Student: The target is a ribbon-helix-helix protein CopG domain-containing protein from Bacillales.

Target sequence: MKEQTFTSFEQYEEYLRNKMIYKAKRKGLEGEGLAEYLKKHENDAARIWKENDLQKWLEKDGYVTIAVWRDETGQRKIGRGRPKKPEGQKLKHSIHVRLDEEMFKKLNHFCQEKKVDVSEAIRILIHNL

Starting minibinder: GYHRIFLYSELIDEIENTLDELYNLSSEISIKEIRKRFREFLKEFESEARKMGAPEKMLKKALKEARKMFKELIKKIKSQ

Tutor: All structures here are computer models, and their effects on binding are predicted rather than measured.

Student: With the starting binder as the reference, what happens to binding if I introduce I5T?

Tutor: Predicted binding stays put. The binder's Ile5 lies in a loop, against the target's Leu54 and Trp57. Threonine gives up that packing but keeps the backbone hydrogen bonds to target Thr65 and Ala67, which may matter more.

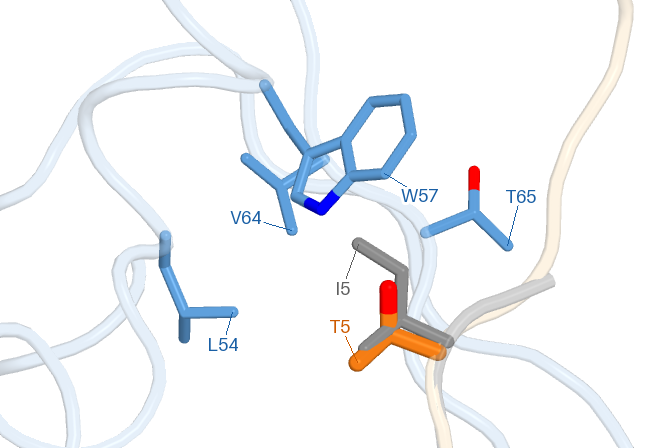
I5T near target Leu54, Trp57 and Thr65, with the old side chain gray, the new one orange and target residues blue. Each close-up shows one of several predicted models, with close polar atoms joined by dashes; the description keeps to bonds found in a majority of the models.

Student: Does I5Y/L7K/F45L tend to improve or spoil binding?

Tutor: It is predicted to spoil it badly, leaving no reliable bound structure. The binder's Leu7 normally nestles among target Tyr12, Asn52, Leu54 and Ile66. A charge could be costly in that largely hydrophobic spot, though the other mutations may contribute.

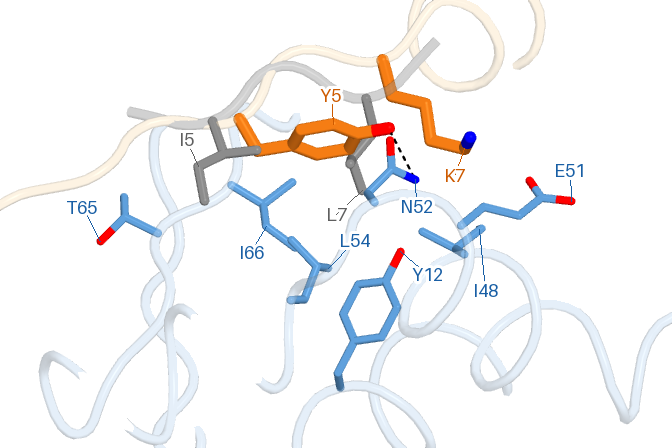
I5Y and L7K near target Tyr12, Leu54 and Ile66.

Student: How should L7A/N17Y/F45L rank against the reference?

Tutor: Far below it in predicted binding. The binder's Tyr17 reaches target Tyr22, Lys23, Arg26 and Arg70, and Leu45 still meets target Trp69. But the binder's small Ala7 only grazes the target, so lost hydrophobic packing is a plausible cause.

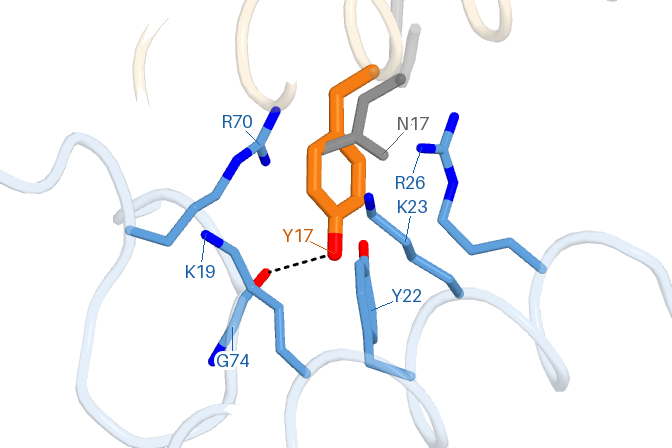
N17Y near target Tyr22, Lys23, Arg26 and Arg70.

Student: What happens with R4Q/E10M/E21L?

Tutor: Predicted binding drops sharply, and the binder's placement becomes uncertain. All three original residues form salt bridges: Arg4 with target Glu3, Glu10 with target Lys19, and Glu21 with target Arg26 and Arg70. Neutral replacements cannot, but their individual costs are inseparable here.

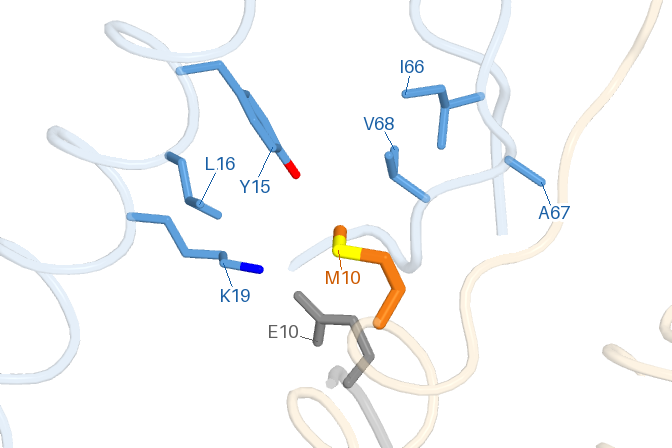
E10M near target Tyr15, Lys19 and Val68.

Student: Does S9A/E16Q/E21Y help or hurt?

Tutor: Neither, according to the prediction. In the binder's first helix, Ala9 keeps serine's contact with target Ile48, Gln16 loses the salt bridge to target Lys23, and Tyr21 trades its arginine partners for target Val116 as the binder shifts. These positions appear adaptable.

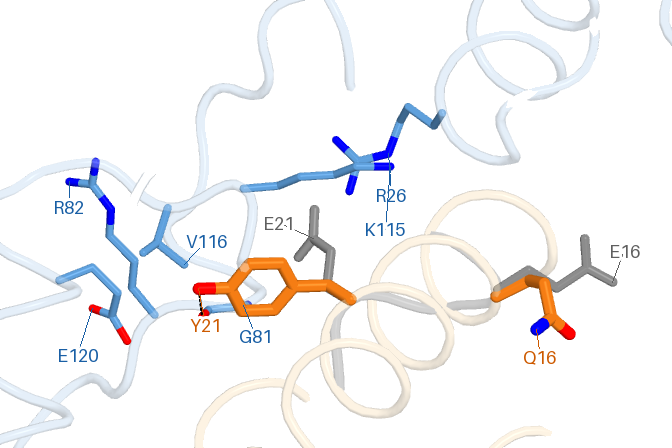
E21Y and E16Q with target Arg26 and Val116, the old binder overlaid on the new pose.

Student: Where does F6P/L7K/M52H rank?

Tutor: Far below the reference in modelled binding. The binder moves: its Pro6 meets target Met1 instead of Ala67, and its His52 touches both. Its Lys7 pairs with target Glu51, apparently a poor exchange for leucine's packing, though proline could also disturb the loop.

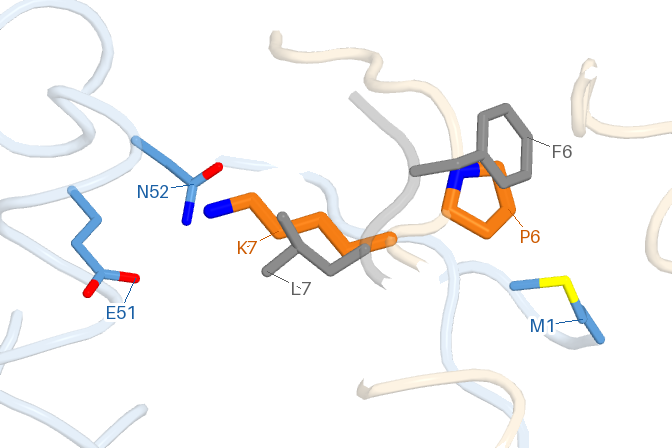
L7K and F6P near target Met1, Glu51 and Asn52, the old binder overlaid on the new pose.

Student: What happens if I introduce E10K alone?

Tutor: Predicted binding falls steeply, with no dependable docking position. The binder's Glu10, in the first helix, hydrogen-bonds to target Tyr15, rests against Val68 and pairs with Lys19. Reversing the charge probably turns that attraction into repulsion.

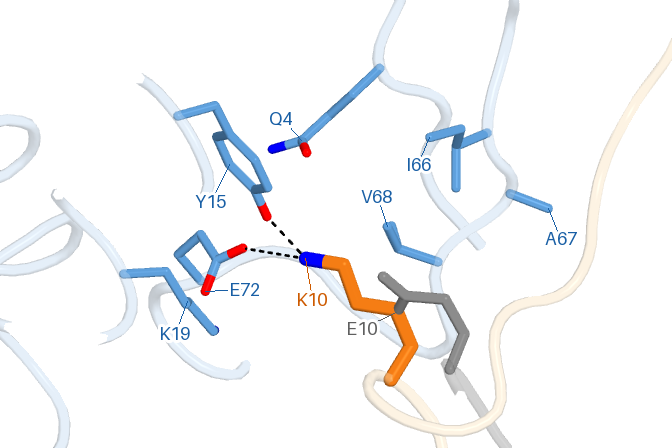
E10K near target Tyr15, Lys19 and Val68.

Student: Does I5L/E10Q improve or spoil binding?

Tutor: It is expected to spoil it. The binder's Leu5 keeps its backbone bonds and target Trp57, losing Leu54, while Gln10 merely brushes glutamate's partners. Since position 5 tolerates threonine, the missing charge is the likelier cause.

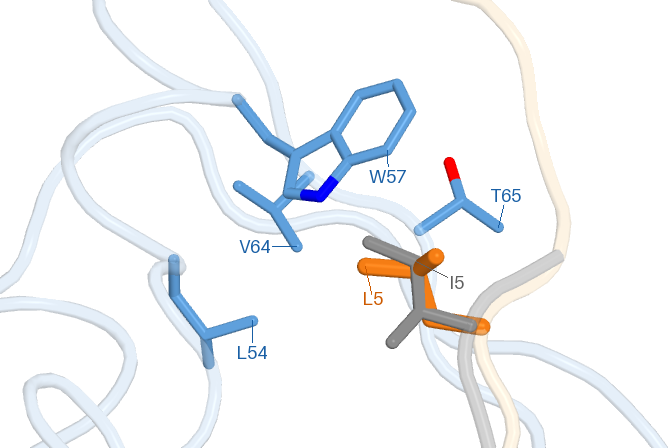
I5L near target Leu54, Trp57 and Thr65.

Student: How does L11M/D13Q rank?

Tutor: Level with the reference in the prediction. The binder's Met11 lies against target Trp69, as leucine does. Its Gln13 replaces salt bridges to target Lys19 and Lys23 with a hydrogen bond to Lys19, so this charge seems dispensable.

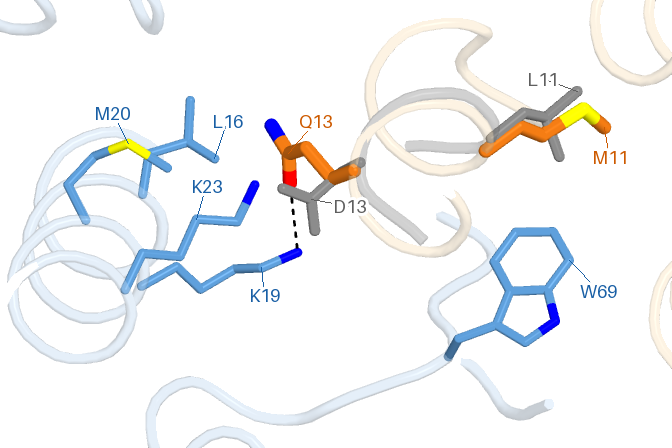
D13Q and L11M near target Lys19, Lys23 and Trp69.

Student: What does E10A do to binding?

Tutor: Predicted binding decreases. Alanine cannot bond to target Tyr15 or Lys19, and the binder's nearby Leu7 and Ser9 lose contacts too. This suggests glutamate makes a real contribution, beyond simply avoiding lysine's repulsion.

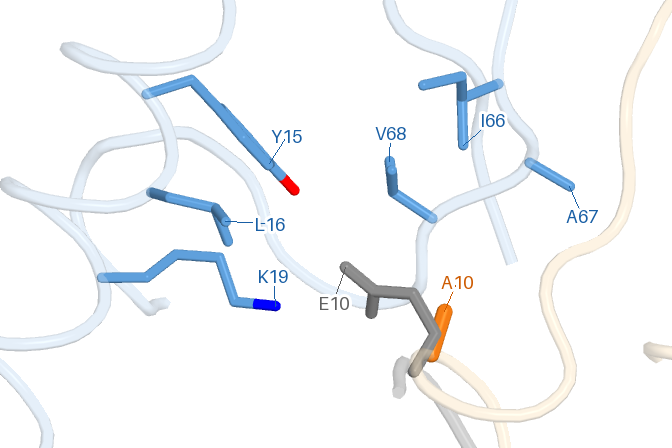
E10A near target Tyr15, Lys19 and Val68.

Student: Is L7R/E10K/L11Y helpful or harmful?

Tutor: Very harmful, by the prediction, and no convincing complex emerges. The binder's Leu7 gives way to a charge, and its Leu11, beside target Trp69, to a bulky ring. E10K alone does comparable damage, so we learn little about either.

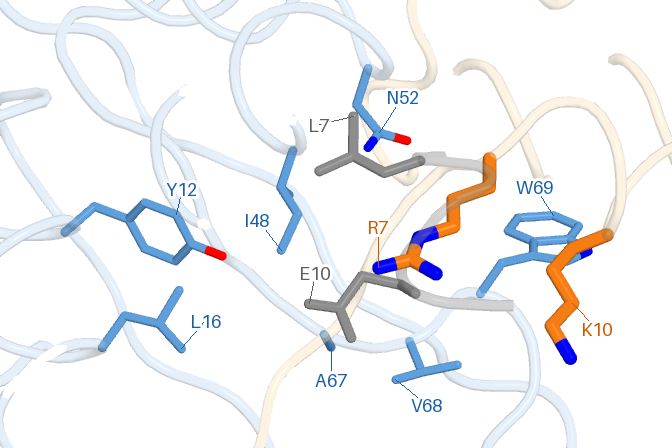
L7R and E10K near target Tyr12, Ile48 and Val68.

Student: Where does L11M rank by itself?

Tutor: About level with the reference in computed binding. Methionine preserves the hydrophobic contact with target Trp69, although the binder's Ala49 loses touch with that ring. The reference remains the starting design.

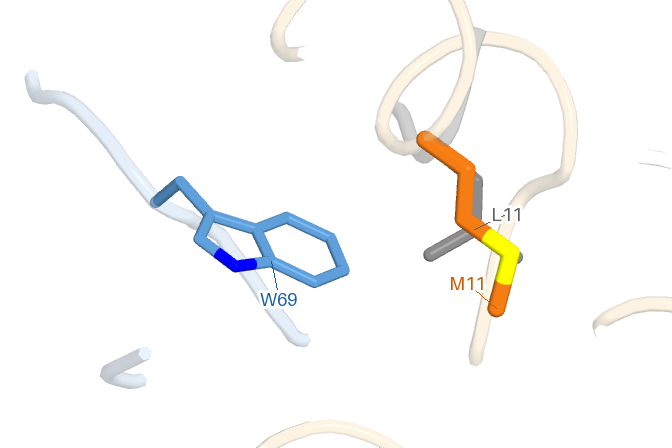
L11M beside target Trp69.

Student: What happens with F45Y/A54V?

Tutor: Predicted binding increases, making this the new reference. Tyr45, in the binder's second helix, stays against target Trp69, while the binder's loop residue Val54 reaches target Met1, which alanine does not hold. Binder Met52 also gains target Glu3 and Ala67. The added packing may outweigh some lost Trp69 contacts, but neither mutation is isolated.

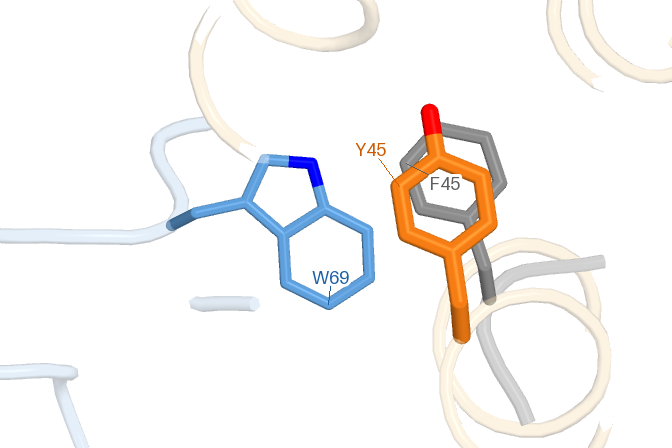
F45Y beside target Trp69.

Student: Does G1R/E10T/D20E improve or spoil binding?

Tutor: The prediction says it spoils it severely. The binder's Arg1 sits near the like-charged target Lys60, its Thr10 retains only target Val68, and its Glu20 loses aspartate's salt bridge to target Lys27. Each could contribute, and losing Glu10 is already known to be unfavorable in these models.

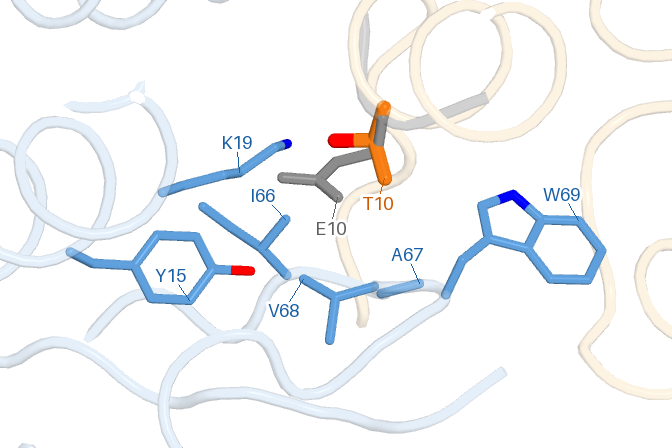
E10T near target Tyr15, Lys19 and Val68.

Student: How should L11H/N17D/Y45L rank?

Tutor: Above the reference in predicted binding, so all three mutations carry forward. Where leucine only skims the target, the binder's His11 presses against Met1 and Trp69 and hydrogen-bonds to the latter. Its Asp17 turns asparagine's neutral contacts with target Lys23 and Arg70 into salt bridges, and its Leu45 keeps Trp69. The new polar interactions plausibly help, though the credit belongs to the set.

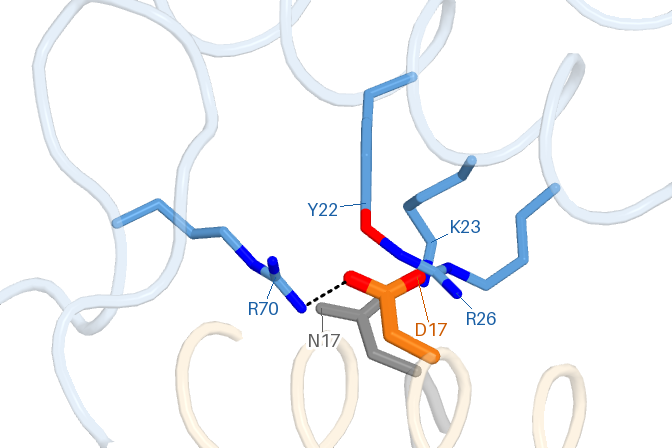
N17D near target Lys23, Arg26 and Arg70.

Student: What happens if I introduce V54E?

Tutor: Predicted binding holds steady, and the reference keeps valine. The binder's Glu54 scarcely reaches target Met1, while contacts elsewhere come and go. Valine's packing there therefore seems unnecessary in this background.

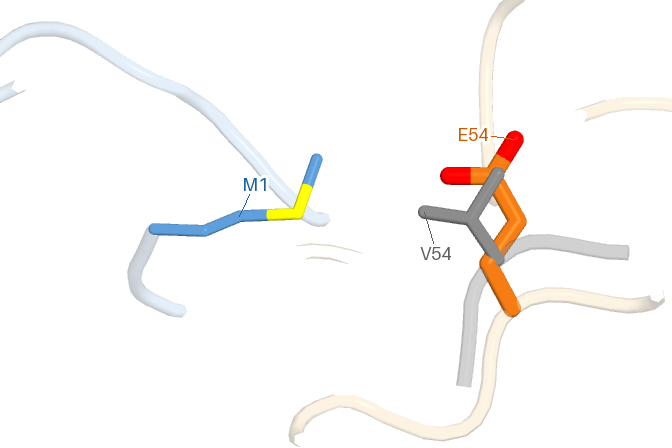
V54E beside target Met1.

Student: Does D20Q help or hurt?

Tutor: It is predicted to help, and becomes the reference. The binder's Gln20 still lies along target Arg26 and Lys27, with a hydrogen bond to Lys27 replacing the salt bridge. Binder Glu14 gains a backbone hydrogen bond with target Arg76, and binder Phe41 reaches target Ile78. However, V54E adds those too without benefit, so the contacts do not fully explain the gain.

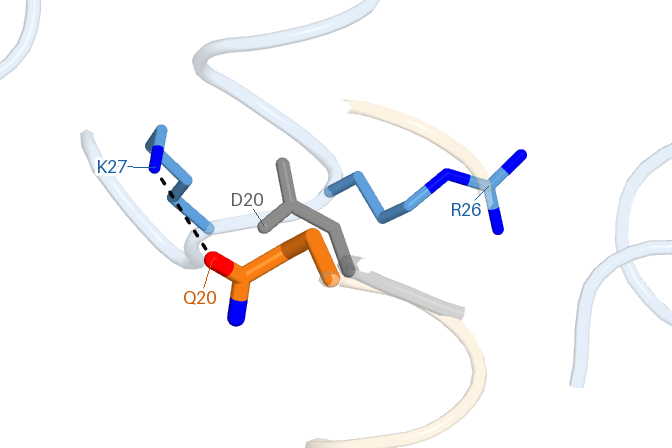
D20Q near target Arg26 and Lys27.

Student: Where does H11Q rank?

Tutor: Below the reference in modelled binding. The binder's Gln11 keeps the hydrogen bond to target Trp69 but loses histidine's packing against Met1 and Trp69. Binder Glu10 also loses its bond to the Trp69 backbone. Hydrogen bonding alone seems insufficient at position 11, where the ring supplies a packing surface.

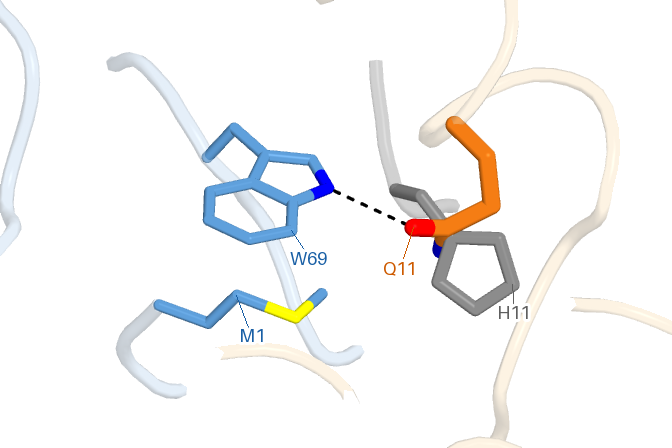
H11Q near target Met1 and Trp69.

Student: What happens with D17H/E21P/E44Q?

Tutor: Predicted binding decreases greatly, with no trustworthy bound arrangement. The binder loses Asp17, which pairs with target Arg26 and Arg70, and Glu44, which touches target Ile78 and bonds to the Gly79 backbone. Proline, replacing Glu21 beside target Arg26, could also distort the first helix. Any of these might be responsible.

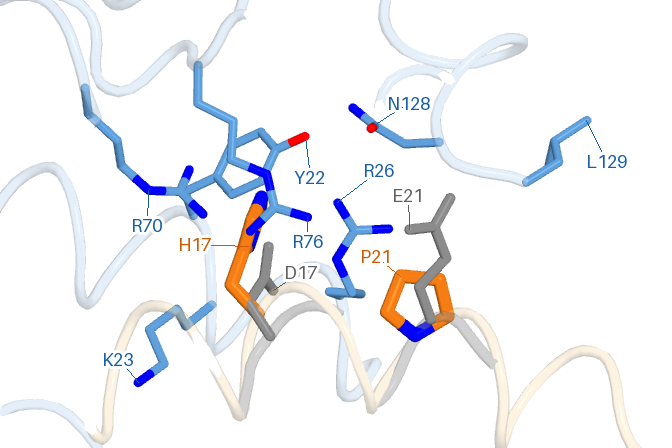
D17H and E21P near target Lys23, Arg26 and Arg70, the variant overlaid on the earlier design's pose.

Student: Which design is best overall?

Tutor: The D20Q variant, which differs from the start by L11H/N17D/D20Q/F45L/A54V. Its predicted binding is far better than the starting design's, and its interface is modelled with confidence.

Final sequence: GYHRIFLYSEHIDEIEDTLQELYNLSSEISIKEIRKRFREFLKELESEARKMGVPEKMLKKALKEARKMFKELIKKIKSQ

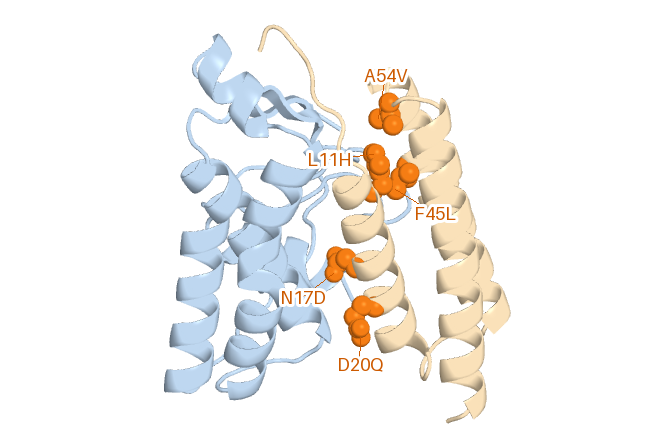
The final complex, with the target pale blue, the binder pale orange and side chains that differ from the start as orange spheres.

Student: What does this target want from a binder?

Tutor: The predictions favor a loop whose backbone at position 5 bonds to target Thr65 and Ala67, followed by a sizeable hydrophobic residue like Leu7 against target Tyr12, Ile48 and Ile66, although position 7 only changes alongside other mutations. The clearest preference is glutamate at binder position 10, facing target Tyr15 and Lys19.

Around target Trp69, they favor packing from binder Leu45 and a residue at 11 that both packs and hydrogen-bonds, as histidine does. The binder's acidic Glu14 and Asp17 suit the target's Arg26, Arg70 and Arg76, yet not every salt bridge is needed: neutral glutamine beats aspartate at binder position 20, and positions 13 and 16 tolerate it.

The models argue against replacing Glu10, especially with a positive charge. More tentatively, they argue against shrinking or charging Leu7 and putting proline into the binding loop or first helix.